Designing an antibody Fv against the toxin RelE

The target is the addiction module toxin RelE from Chromatiales bacterium: MKLSFTSRASDDVQSIARFYARLHRSLGVDFINELYRTVSHLPANPELAPRVFRAYRRLTLRRFPYYVIYRIDREANLIRIAAVFHQHRRPDDWRGRVEEPTATYKITRIAA

The starting design, with VH and VL each numbered sequentially: VH: EVQLVESGGGLVQPGGSLRLSCAASGYTSTIYLVHWVRQAPGKGLEWIGGIDPSSGITIFSPKFKGRFTISADTSKNTAYLQMNSLRAEDTAVYYCARLDPETLMEYWGQGTLVTVSS VL: DIQMTQSPSSLSASVGDRVTITCRASSSDISLDVHWYQQKPGKAPKLLIYSTTNLQSGVPSRFSGSRSGTDFTLTISSLQPEDFATYYCQQSNSNNTFGQGTKVEIK

This is the structural model for those sequences.
Amino acid sequence: MKLSFTSRASDDVQSIARFYARLHRSLGVDFINELYRTVSHLPANPELAPRVFRAYRRLTLRRFPYYVIYRIDREANLIRIAAVFHQHRRPDDWRGRVEEPTATYKITRIAA
Amino acid sequence: EVQLVESGGGLVQPGGSLRLSCAASGYTSTIYLVHWVRQAPGKGLEWIGGIDPSSGITIFSPKFKGRFTISADTSKNTAYLQMNSLRAEDTAVYYCARLDPETLMEYWGQGTLVTVSS
Amino acid sequence: DIQMTQSPSSLSASVGDRVTITCRASSSDISLDVHWYQQKPGKAPKLLIYSTTNLQSGVPSRFSGSRSGTDFTLTISSLQPEDFATYYCQQSNSNNTFGQGTKVEIK
């Protein structure tokens, strides 16, 4: 099973990394590394996180105060990452996004 | 209007300690970063370090690591700079700054003077 | 550790002049970002340019930032009376070091 990020989820990751880089660039790098390390567990254990909204599940980052929203697409054999957002944000910020019928996904290679 | 106010500055003897506070008003977001910058009289700006209050993640310039610590109390909308083993060369105006991740606005306080002198 | 060597240390200019201030980084890392601050006497610094080229909200468009190799440049296309101040660059890749500052004075 492979990982796929929506275009908006990829934008989320980039925006958060840039935000932390304003404090110190190493924090932006650390965020990226933790995000990919954490989601790299999903192909081997897709049901790692509990469902929180319809088919979507919420995975918590350890060091950074962010959630990863994903679903399992068994027909496509993909883990689809739909959003990455701050744990203090309202769920409505991403729930509207994942209800859109034209969501775009791309396959992302897991960093070794 | 967002306002940051530093406090806790003053005169302290070499080897002493001081805790600076940075309190915000008019800022309703709970998602922000804080960093501390100082400026010795007639000198340039020097970055000390910063914190993400939501997680407690801190980062420091190696120059200050071990003598200074940064903390935050989100319930008081306040960040702190604890300074220990103070030296004459630590005499400066100390600024706090706050970065909002959504607007990318950077807010600064007016600074608080710390004088380290016998 | 990345040092930022800022030049000139001071300059005199007239209203309407084009002003250029340069910071040279000790690192050629392509990912290096530089921020530009304005500071007036007795006031806190004000962010002008973040991440090398991006204008902070509320900053006039006469300010711009650019990079060529290890040289980072702040440009004021037409100097105004309110622009007489000291300017600092800052890199945020390693220890967030500032340049030494450039004082812009009225001629």

All structures and effects on binding here are a prediction model's informed guesses, not measurements.

Q: Step 1 changes VH leucine 33 to phenylalanine in CDR-H1, with isoleucine 51 to lysine and serine 54 to leucine in CDR-H2. Leu33 rests against target Phe19, Tyr20 and Leu23, Ile51 grazes target Leu23, and Ser54 meets target Pro65. Is RelE held more firmly than by the starting design?

A: No, less firmly, the prediction says, so the start remains the baseline. The mutant cannot be placed reliably on the target, leaving no contacts to show which mutation is responsible.

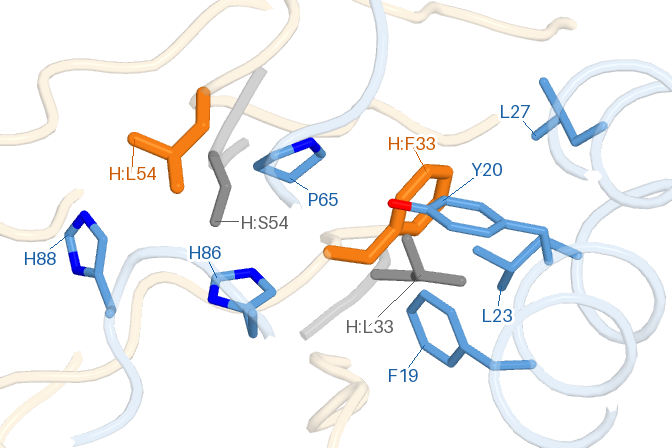
VH leucine 33 to phenylalanine and serine 54 to leucine, with old side chains gray, new ones orange, and target residues including Phe19, Tyr20, Leu23 and Pro65 blue. The close-ups each come from a single predicted structure, whose polar contacts are dashed; a bond that most other predictions lack is treated as absent in the text.

Q: In CDR-L3, VL Ser92 hydrogen-bonds to the backbone of target Ala21 and makes a backbone-to-backbone bond with target Arg25. Does serine 92 to threonine leave binding intact?

A: Yes, and predicted binding improves, making this the baseline. Thr92 keeps the Arg25 bond, while the Ala21 bond is absent from this model. The contacts do not explain the gain, though the branched side chain may steady the loop.

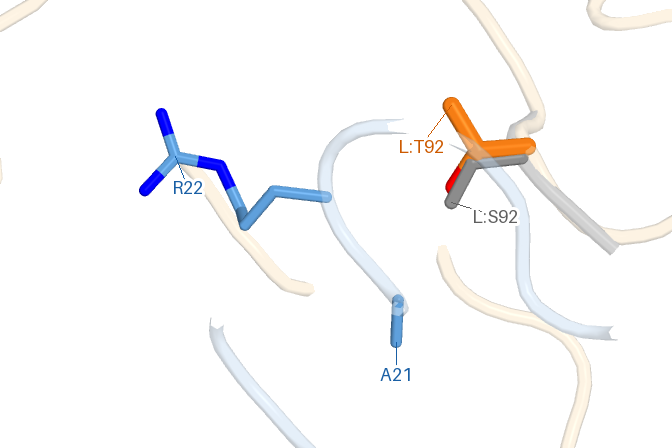
VL serine 92 to threonine, beside target Ala21 and Arg22.

Q: VH Glu102, in CDR-H3, has no lasting contact with RelE. Is glutamate 102 to aspartate likely to harm binding?

A: No, the model predicts a large benefit, and the mutation is carried forward. Asp102 forms a salt bridge with Arg89 in a target loop, and VL Asn95 gains a backbone hydrogen bond to target His24. Since the charge is unchanged, the shorter side chain probably holds it in a better position.

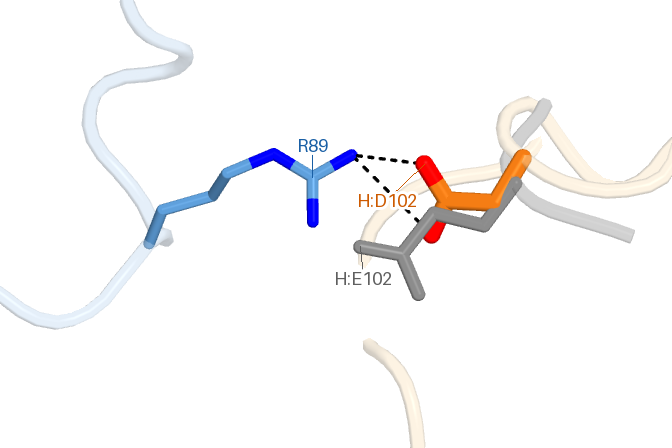
VH glutamate 102 to aspartate, with target Arg89.

Q: VL Asn93, in CDR-L3, lies against target Arg25. Is asparagine 93 to proline harmful or helpful to the complex?

A: Very harmful in the prediction, so Asn93 stays. No dependable arrangement of the complex emerges. Proline restricts the backbone and removes an amide hydrogen, which could distort a loop whose neighboring residues bond to RelE through their backbones.

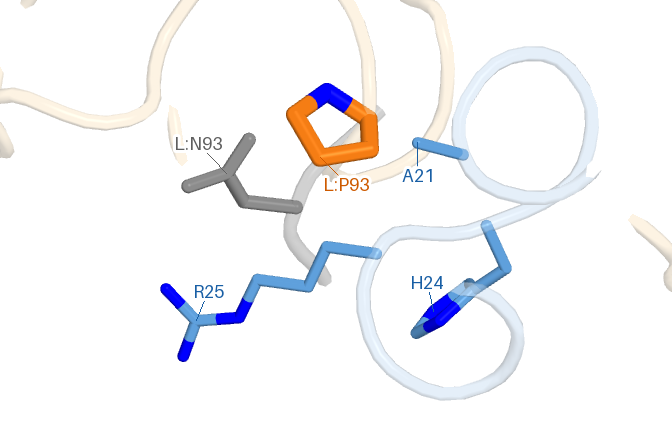
VL asparagine 93 to proline, near target Ala21, His24 and Arg25.

Q: Step 5 combines VH threonine 30 to proline and isoleucine 31 to valine in CDR-H1 with proline 101 to phenylalanine in CDR-H3. Thr30 hydrogen-bonds to target His88, Ile31 touches target His86, His88 and Arg89, and Pro101 meets target Phe19. Would the set be worth keeping?

A: Yes, computed binding improves, and all three join the baseline. Phe101 spreads across Ser15, Ile16 and Phe19 on the target's helix. Pro30 only skims the target, giving up the hydrogen bond, while Val31 retains target His86 and Arg89. Target Arg22 trades a salt bridge with VH Glu106 for a backbone hydrogen bond with VH Leu104. Covering more nonpolar surface with the ring plausibly helps, but this step cannot separate the mutations.

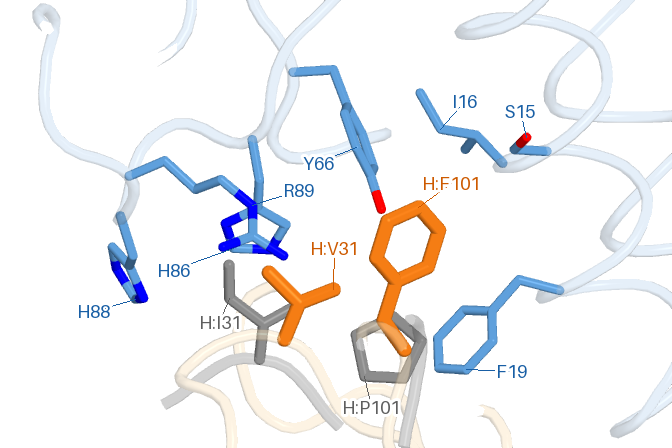
VH isoleucine 31 to valine and proline 101 to phenylalanine, with target Ser15, Ile16, Phe19, His86, His88 and Arg89.

Q: In the current baseline, VL Thr92 in CDR-L3 bonds to the backbones of both target Ala21 and Arg25. A quick check on threonine 92 to aspartate: gain, loss, or wash?

A: A predicted loss, and Thr92 is kept. Asp92 holds only the Arg25 bond, although VH Ile57 now touches target Leu27 and VL Ser94 gains a backbone bond to target His24. Threonine also lacks the Ala21 bond in step 2, so the likelier cost is a negative charge near backbone carbonyls.

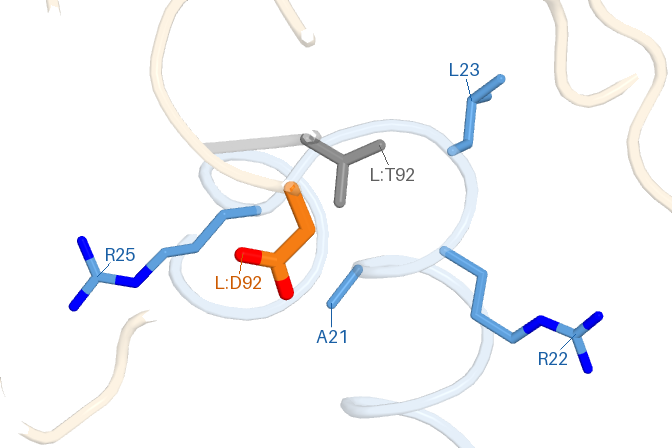
VL threonine 92 to aspartate, beside target Ala21, Arg22, Leu23 and Arg25.

Q: VH Asp52, in CDR-H2, sits against target Tyr20 and hydrogen-bonds to it. I'm curious: does aspartate 52 to glutamate leave RelE bound more firmly than the baseline does?

A: No, less firmly as modelled, so the baseline stands. Glu52 touches target Tyr20 and Pro65 but loses the hydrogen bond, probably because the extra carbon carries the acid out of position. The salt bridge from VH Glu106 to target Arg22 returns without making up the difference.

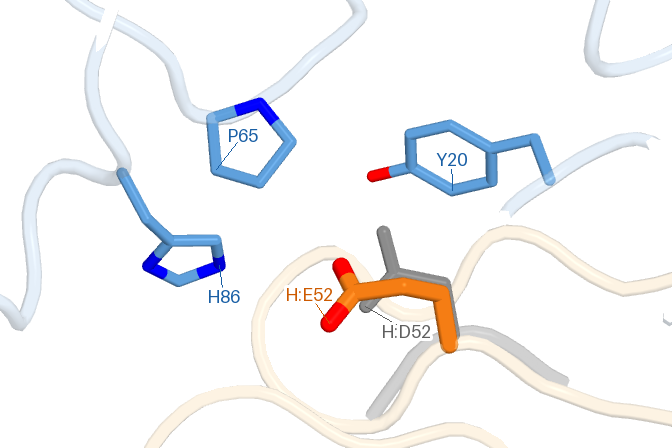
VH aspartate 52 to glutamate, with target Tyr20, Pro65 and His86.

Q: VH Phe101, in CDR-H3, covers target Ser15, Ile16 and Phe19. Does phenylalanine 101 to methionine leave binding intact?

A: Yes, predicted binding is essentially untouched, and the baseline keeps Phe101. Methionine lets go of Ser15 but still reaches Ile16 and Phe19, suggesting that a long, flexible nonpolar chain can stand in for the ring.

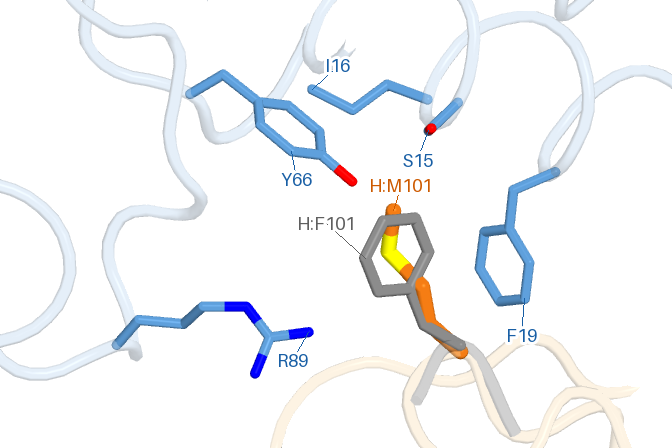
VH phenylalanine 101 to methionine, near target Ser15, Ile16 and Phe19.

Q: Step 9 changes all three VH loops: leucine 33 to alanine, serine 54 to asparagine and aspartate 102 to tyrosine. Leu33 contacts target Phe19, Tyr20 and Leu23, Ser54 touches target Pro65 and hydrogen-bonds to His86, and Asp102 pairs with target Arg89. Is this likely to harm binding?

A: Yes, severe harm is predicted, and none is adopted. Ala33 no longer reaches Tyr20, Asn54 lies against target His86 and His88 without the hydrogen bond, and Tyr102 replaces the salt bridge with a hydrogen bond and packing. Several other contacts rearrange. Lost nonpolar bulk and lost charge are both plausible causes, but their shares are unknown.

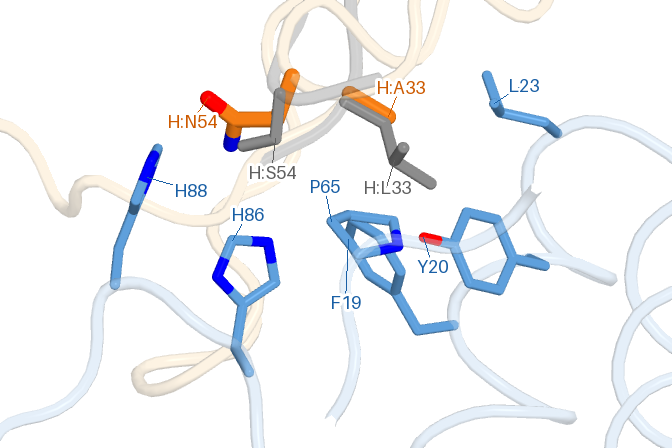
VH serine 54 to asparagine and leucine 33 to alanine, with target Phe19, Tyr20, Leu23, Pro65, His86 and His88.

Q: Is VH phenylalanine 101 to leucine, replacing the CDR-H3 ring that spans target Ser15, Ile16 and Phe19, harmful or helpful?

A: Harmful, by a wide computed margin, so Phe101 remains. Leu101 reaches only Phe19. Elsewhere VH Val31 shifts from target Arg89 to Phe19, VH Ser54 leaves target Pro65, and VH Ile59 leaves target Leu27. Being nonpolar seems insufficient here: leucine branches and lacks methionine's reach.

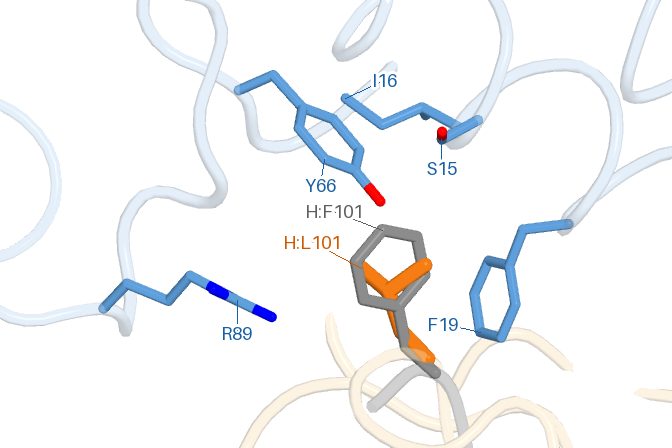
VH phenylalanine 101 to leucine, near target Ser15, Ile16 and Phe19.

Q: VH Tyr32, in CDR-H1, only brushes target Phe19. Would tyrosine 32 to serine be worth keeping?

A: Not especially; expected binding barely changes, and the baseline keeps Tyr32. Serine makes the same glancing contact, so the ring apparently adds little to the interface.

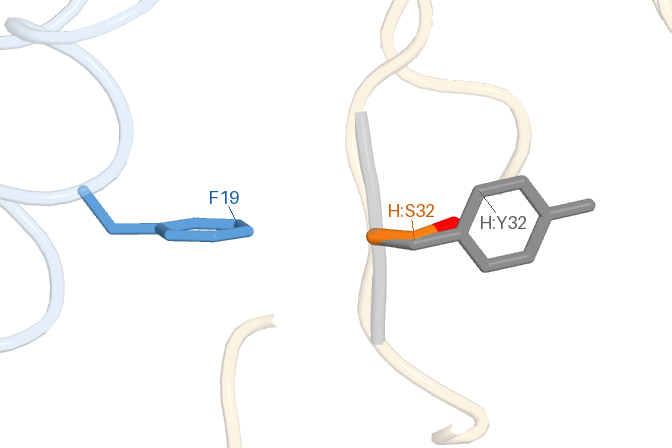
VH tyrosine 32 to serine, beside target Phe19.

Q: VH aspartate 52 to proline replaces the CDR-H2 residue that touches and hydrogen-bonds to target Tyr20. Gain, loss, or wash?

A: A large predicted loss, so Asp52 stays. Pro52 contacts target Tyr20 and Leu27 without the hydrogen bond. VH Ile57 gains target Leu27, but VH Ser54, Ser55 and Ile59 lose their respective links to target His86, Pro65 and Leu23. Both replacements at this position forfeit the Tyr20 bond, and proline probably reshapes the loop as well.

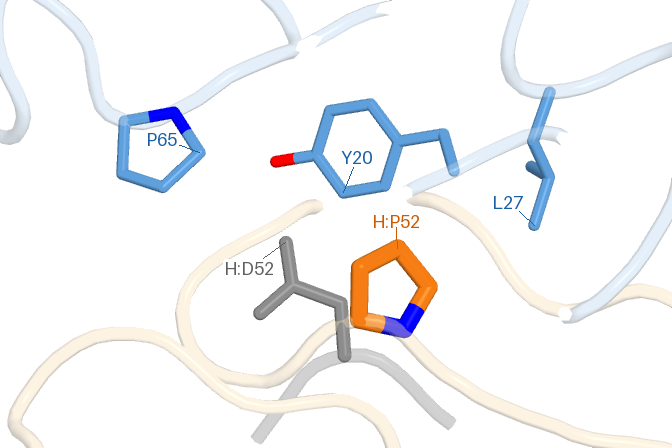
VH aspartate 52 to proline, with target Tyr20, Leu27 and Pro65.

Q: VH Gly50, in CDR-H2, lies just within reach of target Leu23. Does glycine 50 to threonine give a firmer hold than the baseline?

A: No, the modelled hold is much weaker, and glycine is retained. Thr50 presses against Leu23 and VH Val31 picks up target Phe19, while VH Leu104 loses its backbone bond to target Arg22. The added side chain may crowd the space Leu23 occupies and shift the helix.

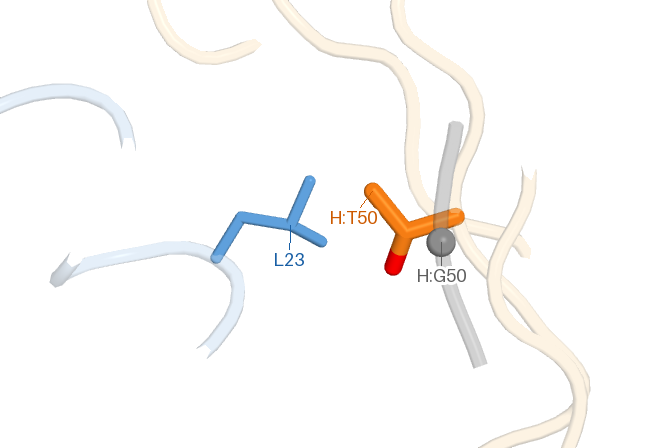
VH glycine 50 to threonine, beside target Leu23.

Q: Step 14 makes VH isoleucine 59 to leucine in CDR-H2, plus leucine 99 to alanine and aspartate 102 to asparagine in CDR-H3. Ile59 lies along target Leu23, His24 and Leu27, Leu99 meets target Phe19 and Arg22, and Asp102 forms the salt bridge to target Arg89. Is binding left intact?

A: No, predicted binding is badly impaired, and the baseline is unchanged. Leu59 keeps only His24, Ala99 has no stable contact, and Asn102 merely grazes Arg22. VL Tyr50 also loses that arginine, although VH Pro30 and Ile57 gain contact with target His88 and Leu27 respectively. Thinner packing and the missing charge probably both matter, but no mutation is isolated.

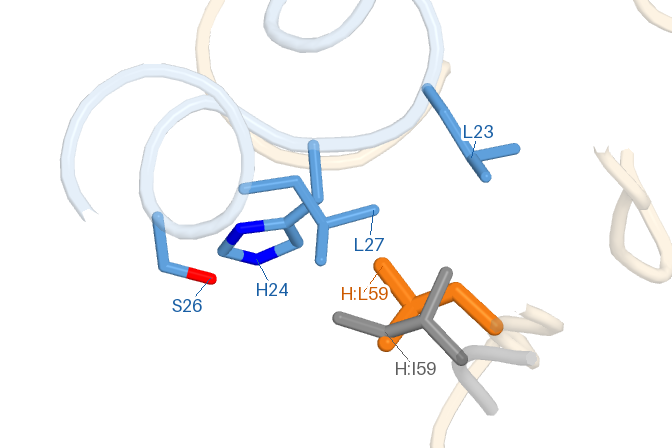
VH isoleucine 59 to leucine, with target Leu23, His24, Ser26 and Leu27.

Q: VH phenylalanine 101 to threonine puts a small polar residue where CDR-H3 meets target Ser15, Ile16 and Phe19. Is it likely to be harmful?

A: Yes, binding is expected to weaken, and Phe101 stays. Like leucine, threonine touches only Phe19, which supports the idea that reaching Ile16 matters. These local contacts do not explain why leucine fares worse.

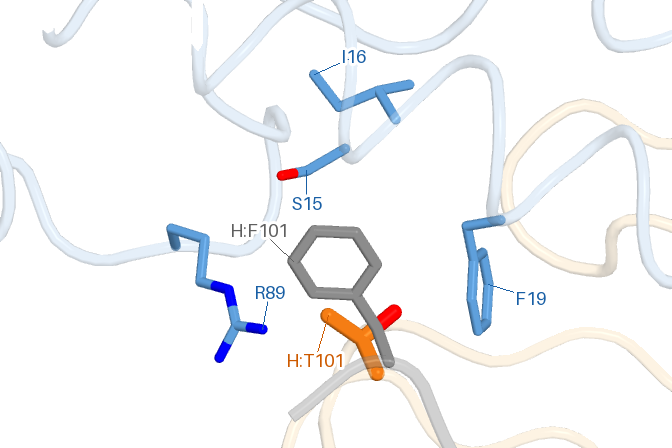
VH phenylalanine 101 to threonine, near target Ser15, Ile16 and Phe19.

The best design is the baseline from step 5, with a confidently modelled interface and far better predicted binding than the start. It carries VL serine 92 to threonine and, in VH, threonine 30 to proline, isoleucine 31 to valine, proline 101 to phenylalanine and glutamate 102 to aspartate.

Its sequence: VH: EVQLVESGGGLVQPGGSLRLSCAASGYTSPVYLVHWVRQAPGKGLEWIGGIDPSSGITIFSPKFKGRFTISADTSKNTAYLQMNSLRAEDTAVYYCARLDFDTLMEYWGQGTLVTVSS VL: DIQMTQSPSSLSASVGDRVTITCRASSSDISLDVHWYQQKPGKAPKLLIYSTTNLQSGVPSRFSGSRSGTDFTLTISSLQPEDFATYYCQQTNSNNTFGQGTKVEIK

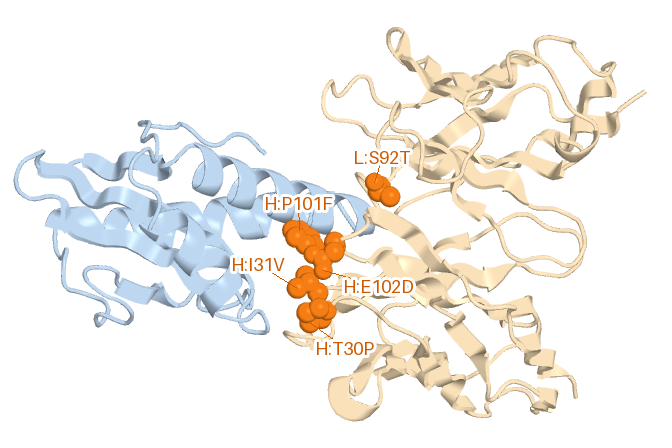
The whole final complex, with the target pale blue, the binder pale orange, and side chains that differ from the start as orange spheres.

Against RelE, the predictions favor nonpolar cover over the helical face bearing Ile16, Phe19, Tyr20 and Leu23. VH Leu33, Ile59 and Leu99 supply it, together with a far-reaching side chain at VH 101, either phenylalanine or methionine. Around that patch they favor short acids: aspartate at VH 52 for target Tyr20, and at VH 102 for target Arg89. In CDR-L3 they prefer threonine at VL 92, within a loop that engages target Ala21, Leu23, His24 and Arg25 through hydrogen bonds involving the backbone.

VH 32 tolerates losing its ring. The predictions argue against longer acids at VH 52 or 102, shorter side chains at VH 101, added bulk at VH 50, a negative charge at VL 92, and proline at VH 52 or VL 93.